# Antibody Fv designs against an RpiR-type helix-turn-helix domain

The target was an HTH RpiR-type domain-containing protein from Chloroflexota, and the sequence used may represent just one domain of it.

Target sequence: MFLGDPSLTLPASSQAHAESRRPKEVSMFKERIAQHYARLGRNQKRIADFLTQEYREAAFMNGSAVSQRLDVDPATVTRLAQRLGYAGYPELLREIQELVKQELKAAYG

The site was mostly helical and polar, taking in residues between Tyr37 and Glu54 and a second patch between Leu70 and Arg79. The binder was an antibody Fv, whose heavy chain (HC) and light chain (LC) are each numbered sequentially. Residues without a chain label belong to the target.

Starting design: VH: DVQLQESGPGLVKPSQSLSLTCTVTGYLDDGYNHYNWIRQFPGNKLEWMGYIHFLGSTNYNPSLKSRISITRDTSKNQFFLQLNSVTTEDTATYYCAIRYYNTDYWGQGTLVTVSA VL: DIVLTQSPTIMSVSPGEKVTLTCSASSSVGTDDMYWYQQKPGSSPKVWIYSASKLLSGVPARFSGSGSGTSYSLTISSMEAEDAASYFCLQDGYASPTFGGGTKLELK

The predicted pose of the binder on its target:
């Protein structure tokens, strides 16, 4: 039931064969967060919640900015990204930025 | 100011279910709240029981996972504990708590005695 | 689970003396994941120190926290009557949060 919680479940509604062929619009970082959430520490959960709820703001924030915004150790931001399977926060940030970019493109479509 | 208050029966018989309500009053923004139950045994040992996330997902102490359920009614600003199949070893003071930034808000606690 | 051990269970200290309470962890705990709680009789626990060494607002400056890895401590530089309470460490850095067994600090 943990990953099936409606509040964390990503939509699975699109299996289109249409010409839209771009990469899956489902956020990979949100899915990784959902998979790891129960084992994260308190401060990692705080960062994870911020990134999933405020990803449009987070898209403009390096790791130092995130750590200051949440009053957490900068090393905790890096360690969260690594626990999620990224090399560090910059790689995670790139995924967040890609989601925002895809949303902007869909708004014009 | 945010205040939490536990309510429910103070006496429960073995093999029955323990049910408690936490009522939250005052204002707390919706960001990143975890709604927790913690209990304190005779002898003062504290045990985290579980939480419900503000988005509805739950996380339970593995030692209780088969017996525990935490739910929330956002419209009434309440969250609930159900602990099934209780024994006298479940006698404790039960606290609800909200984890907020670097601190917590706790209720004053309610003693639940499990006795025949 | 990470087991936190606090000893002794009870400590009696004269006014004005330095107090050091210890918390040992069964495996390494990051400093940003270590908390101390104060609990007075009849009251719920309160966060007293977060991130191993940072005092909550309103906590007297005579309190300090330190440590890393598997060894953490709370120090009171000069014992006051109002400091008599139970103190619990908590780790909240991995999986289920766990509390130490507590040390009851008494005024001699």
């Amino acid at each position: 039931m943990f990953l099936g919680d409606p509040s964390l479940t990503l939509p699975a509604s699109s299996q289109a064969h249409a010409e839209s062929r771009r990469p899956k619009e489902v956020s990979m970082f949100k899915e990784r967060i959902a998979q790891h959430y129960a084992r994260l520490g308190r401060n990692q959960k705080r960062i994870a919640d911020f990134l999933t709820q405020e990803y449009r703001e987070a898209a403009f924030m390096n790791g130092s900015a995130v750590s200051q915004r949440l009053d957490v150790d900068p090393a905790t931001v890096t360690r969260l990204a690594q626990r999620l399977g990224y090399a560090g926060y910059p790689e995670l940030l790139r995924e967040i930025q890609e989601l925002v970019k895809q949303e902007l493109k869909a708004a014009y479509g | 100011d945010v205040q939490l208050q536990e309510s429910g029966p103070g006496l429960v018989k073995p093999s029955q279910s323990l049910s408690l309500t936490c009522t939250v009053t005052g204002y707390l923004d919706d960001g990143y709240n975890h709604y927790n139950w913690i209990r304190q045994f005779p002898g003062n040992k504290l045990e985290w029981m579980g939480y419900i996330h503000f988005l509805g997902s739950t996380n339970y102490n593995p030692s209780l996972k088969s017996r525990i359920s935490i739910t929330r009614d956002t419209s009434k600003n309440q969250f609930f504990l159900q602990l099934n199949s209780v024994t006298t070893e479940d006698t404790a003071t039960y606290y609800c708590a909200i984890r907020y930034y670097n601190t917590d808000y706790w209720g004053q606690g309610t003693l639940v005695t499990v006795s025949a | 689970d990470i087991v936190l051990t606090q000893s002794p269970t009870i400590m009696s200290v004269s006014p004005g003396e330095k107090v050091t309470l210890t918390c040992s962890a069964s495996s390494s705990v990051g400093t940003d994941d270590m908390y101390w709680y104060q609990q007075k009789p009849g009251s719920s626990p309160k966060v007293w120190i977060y991130s191993a060494s940072k005092l909550l607002s309103g906590v007297p400056a005579r309190f300090s926290g330190s440590g890393s890895g598997t060894s953490y401590s709370l120090t009171i530089s000069s014992m006051e009557a109002e400091d008599a309470a139970s103190y619990f460490c908590l780790q909240d850095g991995y999986a289920s949060p766990t509390f130490g067994g507590g040390t009851k600090l008494e005024l001699k």

All structures were predicted, and every statement about binding reflects a computed assessment of those interfaces rather than an experiment. Each round introduced two mutations together and was compared with the working design, the best obtained up to that point.

## CDR contacts around Arg42, Asn43 and Gln53

Round 1 changed HC Tyr101 to Phe and HC Asp104 to Glu, and ranked far worse. HC Tyr101 had hydrogen-bonded to Arg42 through its backbone, while HC Asp104 formed a salt bridge with it. The variant could not be placed reliably on the target. Glutamate keeps the charge, but its extra length may have suited the bridge poorly.

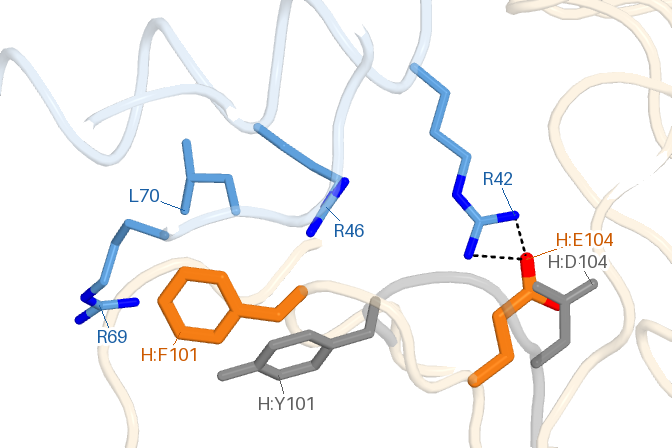
HC Tyr101 to Phe and HC Asp104 to Glu near Arg42, Arg46 and Leu70, with old side chains gray, new ones orange and target residues blue. These views use one predicted model apiece and draw its polar contacts as dashes; the text follows the consensus of the predictions, so the two can differ.

In round 2, HC Leu55 to Gly with LC Asp32 to Pro was predicted to be severely damaging. HC Leu55 had only grazed Gln53, whereas LC Asp32 hydrogen-bonded to Thr76 and, through its backbone, to Asn43. No dependable complex emerged, possibly because proline has neither a polar side chain nor a backbone NH.

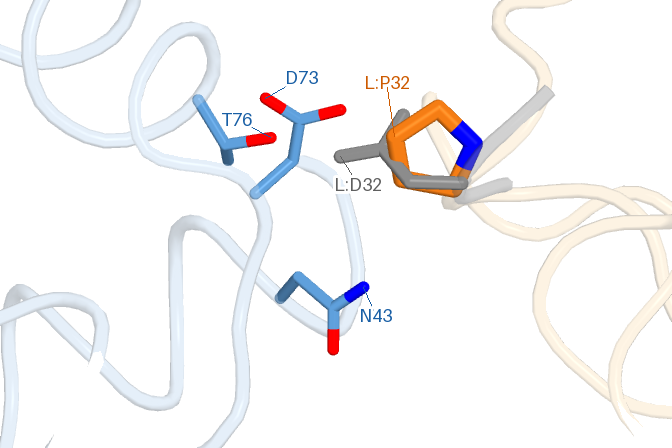
LC Asp32 to Pro, overlaid on the earlier pose beside Asn43, Asp73 and Thr76.

Round 3, HC Tyr32 to Phe with LC Asp92 to Lys, also ranked far worse. HC Tyr32 had rested against Asp49 and Gln53, and LC Asp92 against Arg42, with which it shared a backbone hydrogen bond. The new binding mode was uncertain, but a lysine beside that arginine could plausibly have been repelled.

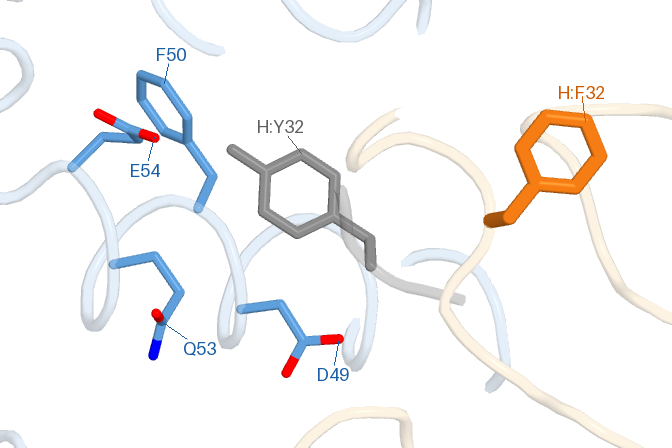
HC Tyr32 to Phe, overlaid on the earlier pose near Asp49, Gln53 and Glu54.

Changing LC Asp32 to Thr and LC Ala95 to Val in round 4 was predicted to diminish binding sharply. The original residues had bonded to Asn43 and Thr76 and to the Arg39 backbone, respectively, and the variant found no convincing orientation. Both replacements branch close to the main chain and may have disturbed its hydrogen bonds.

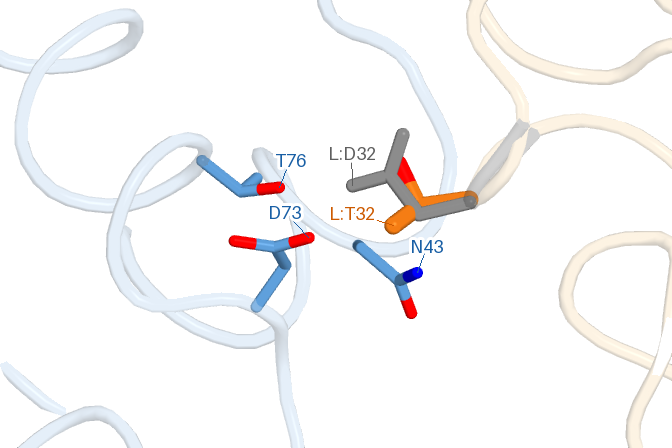
LC Asp32 to Thr, overlaid on the earlier pose with Asn43, Asp73 and Thr76.

Round 5 combined HC Asp104 to Tyr with LC Asp92 to Thr and ranked much worse. It removed two carboxylates beside Arg42, including its salt-bridge partner, and left the pose unresolved. The arginine probably needed that negative charge nearby.

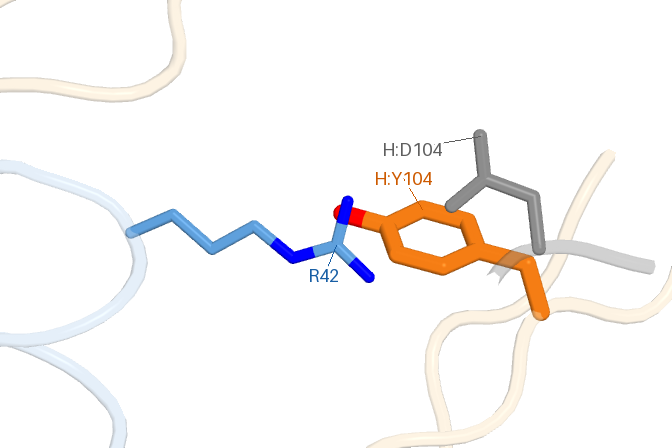
HC Asp104 to Tyr, overlaid on the earlier pose next to Arg42.

## CDR-H2, CDR-L1 and the flanks of the site

In round 6, HC Thr58 to Ser with HC Asn59 to Gln was predicted to boost binding, and the variant became the working design. Neither residue at HC position 58 touched the target consistently. HC Gln59 kept the asparagine's packing and backbone-directed hydrogen bond at Ala38 and added a bond to Lys45, presumably through its longer reach. HC His34 also gained packing on Lys45 and a bond to Asp49, while HC Tyr51 stopped packing on Lys45.

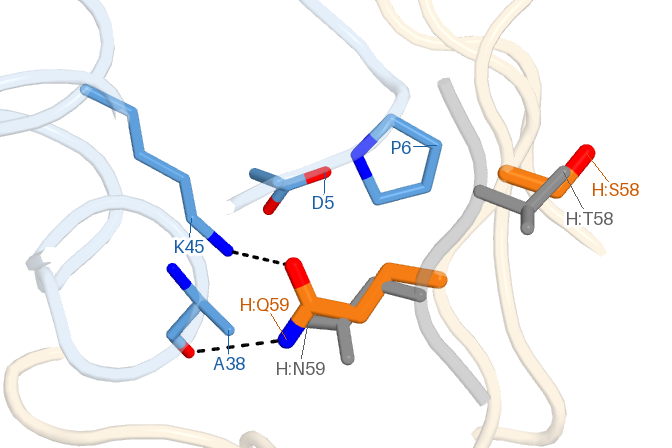
HC Asn59 to Gln and HC Thr58 to Ser, shown with Asp5, Pro6, Ala38 and Lys45.

Round 7 changed LC Asp33 to Thr and LC Tyr35 to Trp, and ranked far worse. LC Asp33 had made only marginal contact with Arg79, but LC Tyr35 lay against Arg42. The prediction gave no trustworthy arrangement, perhaps because the larger indole crowded the arginine.

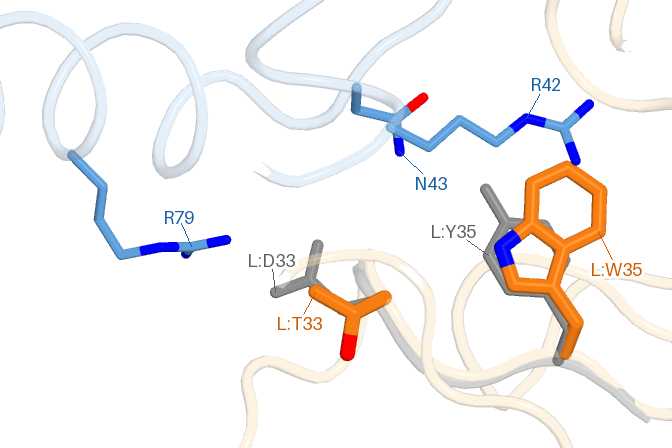
LC Tyr35 to Trp and LC Asp33 to Thr, overlaid on the earlier pose near Arg42, Asn43 and Arg79.

HC Tyr51 to Arg with HC His53 to Tyr, in round 8, was predicted to be highly damaging. HC Tyr51 had hydrogen-bonded to Lys45, and HC His53 to Tyr37, Asp49 and the Ser7 backbone. The variant could not be positioned with confidence. Placing an arginine beside Lys45 may have compounded the disruption of this polar network.

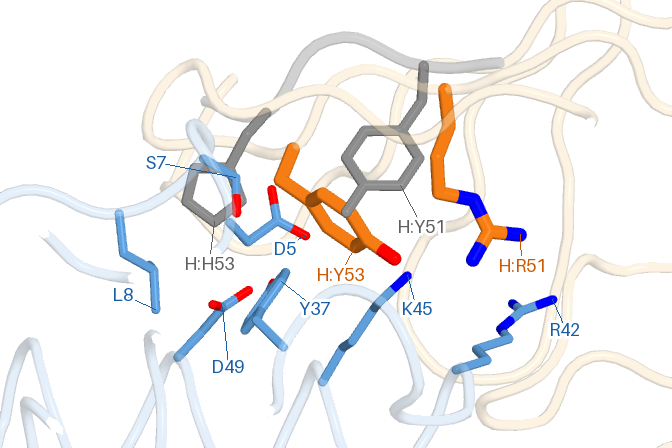
HC His53 to Tyr and HC Tyr51 to Arg, overlaid on the earlier pose among Ser7, Tyr37, Lys45 and Asp49.

Round 9 paired HC Tyr32 to Leu with HC Tyr51 to His and ranked far worse. In the working design, HC Tyr32 packed against Gln53 and Glu54 and hydrogen-bonded to the latter; leucine packed against Asp49 instead. HC His51 touched Lys45 without the tyrosine's hydrogen bond. Losing both bonds likely contributed to the decline.

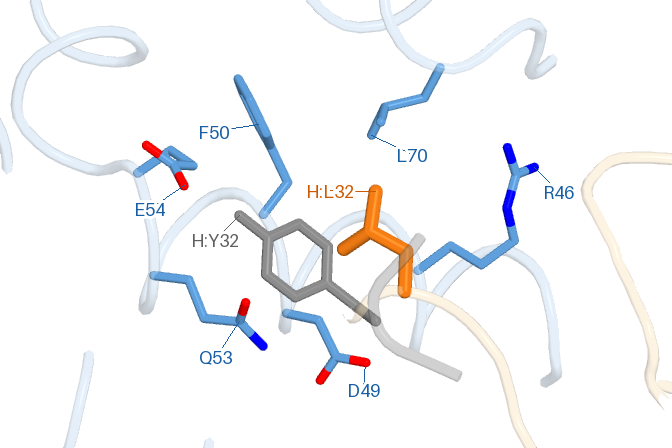
HC Tyr32 to Leu, shown with Asp49, Phe50, Gln53 and Glu54.

In round 10, HC Ser57 to Pro with LC Gly30 to Tyr was predicted to be advantageous, and both were carried forward. HC Ser57 had contacted Pro6 and Ser7, bonding to the latter's backbone, whereas proline merely brushed Leu10. LC Gly30 had no regular partner, but tyrosine packed against Arg79. Aromatic rings pair well with arginine, so this contact may have supplied the gain, although proline could also have stiffened CDR-H2.

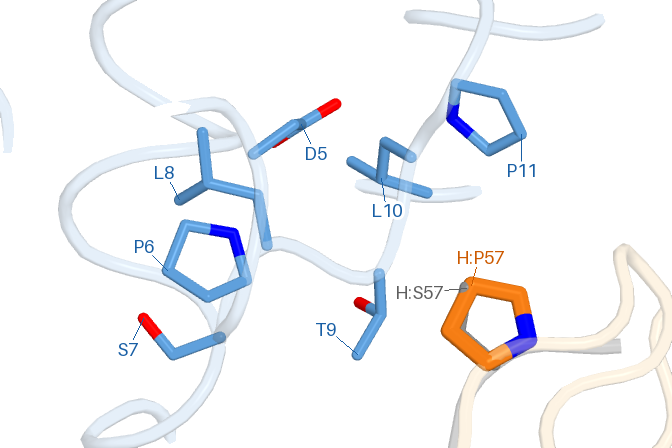
HC Ser57 to Pro beside the target segment from Asp5 to Pro11.

Round 11, HC His53 to Tyr with HC Tyr101 to Arg, ranked worse. HC Tyr53 kept the bond to Asp49 and packed against both it and Tyr37, but lost the histidine's bond to Tyr37. Neighboring HC Phe54 lost its packing on Asp49 and Gln53, suggesting that the larger ring fitted poorly, though HC Tyr51 regained packing on Lys45. HC Arg101 preserved the backbone bond to Arg42.

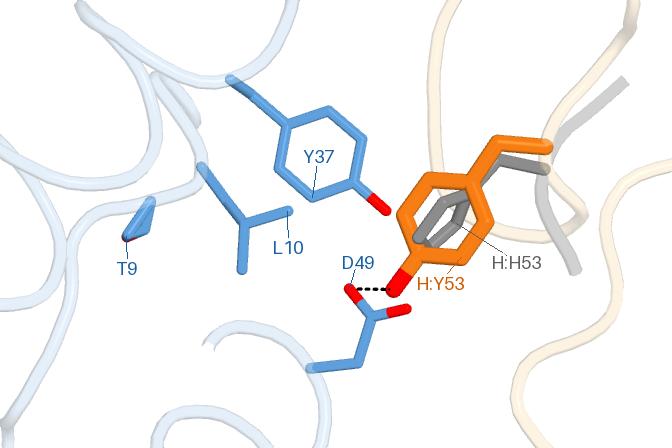
HC His53 to Tyr, shown with Thr9, Leu10, Tyr37 and Asp49.

## CDR-H3 and the light chain from Arg39 to Asp73

Round 12 changed LC Asp32 to Tyr and LC Tyr94 to Gly, and was predicted to diminish binding greatly. LC Asp32 had bonded to Asn43 and Thr76 despite lying against the like-charged Asp73, and LC Tyr94 had packed against Arg39. No reliable complex was obtained. A bulky ring may have been a poor substitute for aspartate in this polar patch.

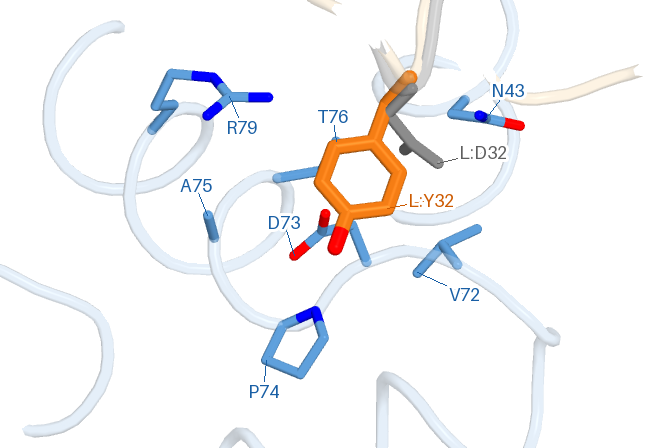
LC Asp32 to Tyr, overlaid on the earlier pose near Asn43, Asp73, Thr76 and Arg79.

HC Tyr101 to Gly with LC Tyr94 to Ser ranked better in round 13 and gave the next working design. The HC Gly101 backbone bonded to Arg46 as well as Arg42, while LC Ser94 only skimmed Arg39, Leu40 and Gly41. LC Tyr50, a framework residue, gained packing on Asp71, and LC Lys54 formed a salt bridge with it. LC Asp32 exchanged its charge conflict with Asp73 for a bond to that residue's backbone. Shedding bulk may have let the Fv settle differently, outweighing the loss of the LC Ala95 backbone bond to Arg39 and of HC His34 packing on Tyr37.

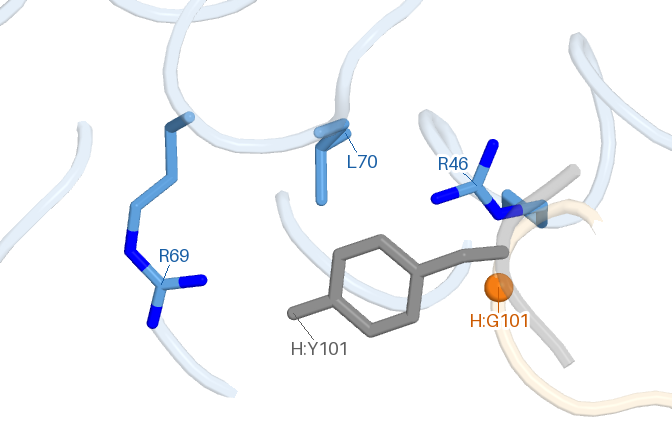
HC Tyr101 to Gly, shown with Arg46, Arg69 and Leu70.

In round 14, HC Tyr100 to Phe with LC Asp33 to Lys ranked far worse. The original residues had only lightly touched Arg42 and Asn43, respectively, so direct contacts did not explain the result, and the new pose was uncertain. Charge reversal near a basic surface was one possible cause.

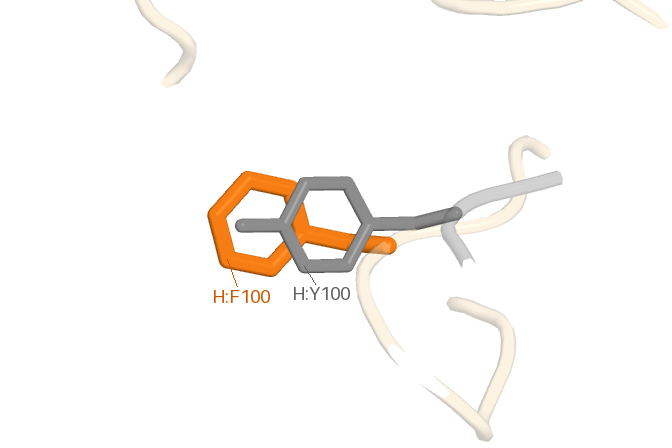
HC Tyr100 to Phe, overlaid on the earlier pose with no target residue near enough to draw.

Round 15, HC Tyr51 to Thr with LC Asp92 to Gly, was predicted to diminish binding. HC Thr51 lost the hydrogen bond to Lys45. LC Gly92 retained the backbone bond to Arg42 but gave up the aspartate's packing and the salt bridge it had by then formed. The HC Asp104 bridge also disappeared, and HC His53 packed on Lys45 while losing its bonds to Tyr37 and Asp49. The effects thus appeared to spread through both polar networks.

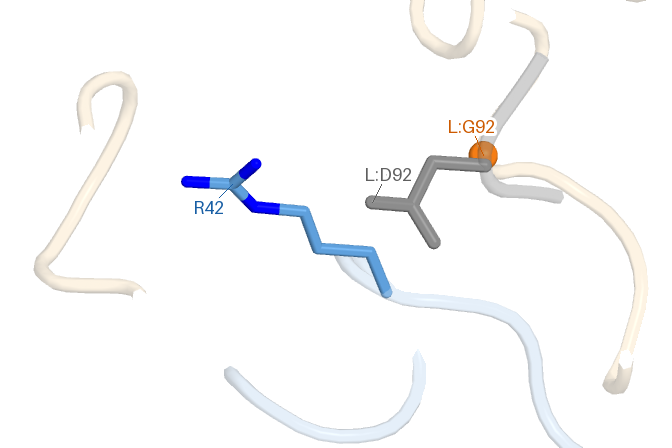
LC Asp92 to Gly beside Arg42.

In round 16, HC Arg99 to Asp with HC Gly101 to Tyr was predicted to be tolerated, ranking about the same, and was not retained. HC Asp99 removed a like-charge pairing with Arg42 but also the packing against it. HC Tyr101 kept both backbone bonds and packed on Leu70, so those bonds did not require glycine. New contacts, including a salt bridge from LC Asp32 to Arg79, may have been offset by losses, including the HC His34 bond to Asp49.

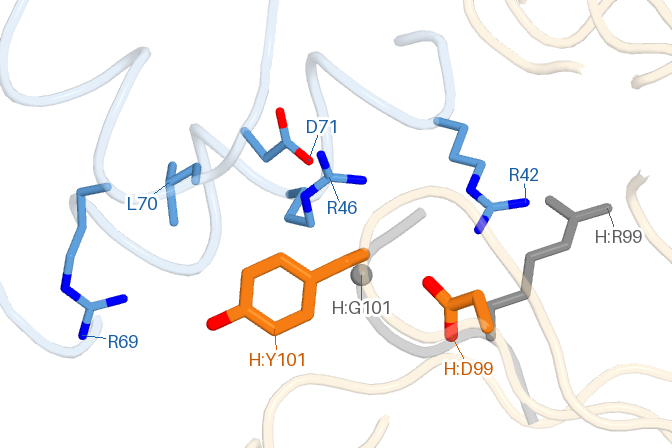
HC Gly101 to Tyr and HC Arg99 to Asp, shown with Arg42, Arg46, Leu70 and Asp71.

## The assembled interface

The round 13 design was the best overall, ranking far better than the start with a confidently predicted interface. It carried HC Ser57 to Pro, Thr58 to Ser, Asn59 to Gln and Tyr101 to Gly, together with LC Gly30 to Tyr and Tyr94 to Ser.

Final design: VH: DVQLQESGPGLVKPSQSLSLTCTVTGYLDDGYNHYNWIRQFPGNKLEWMGYIHFLGPSQYNPSLKSRISITRDTSKNQFFLQLNSVTTEDTATYYCAIRYGNTDYWGQGTLVTVSA VL: DIVLTQSPTIMSVSPGEKVTLTCSASSSVYTDDMYWYQQKPGSSPKVWIYSASKLLSGVPARFSGSGSGTSYSLTISSMEAEDAASYFCLQDGSASPTFGGGTKLELK

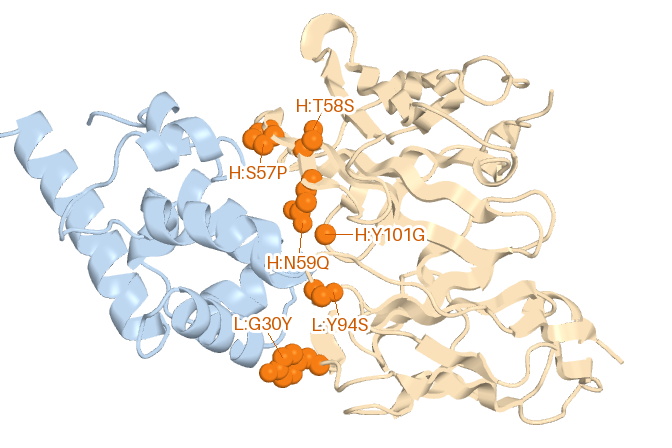
The whole final complex, with the target pale blue, the binder pale orange and side chains that differ from the start as orange spheres.

Because mutations came in pairs, preferences at single positions remained inferences. The predictions favored surrounding Arg42 with aspartates at HC 104 and LC 92, tyrosine at LC 35 and backbone hydrogen bonds from CDR-H3. Along Tyr37, Lys45, Asp49 and Glu54, they favored side chains that both pack and hydrogen-bond: HC Tyr32, His34, Tyr51, His53 and Gln59. The second patch was best served by LC Asp32 at Asn43 and Thr76, LC Tyr50 and Lys54 at Asp71, and an aromatic ring at LC 30 against Arg79.

Large side chains were dispensable at HC 101 and LC 94. The predictions argued against replacing the aspartates at HC 104 or LC 32, 33 and 92, enlarging HC His53 or LC Tyr35, giving up the hydroxyls of HC Tyr32 and Tyr51, or adding positive charge near Arg42 and Lys45.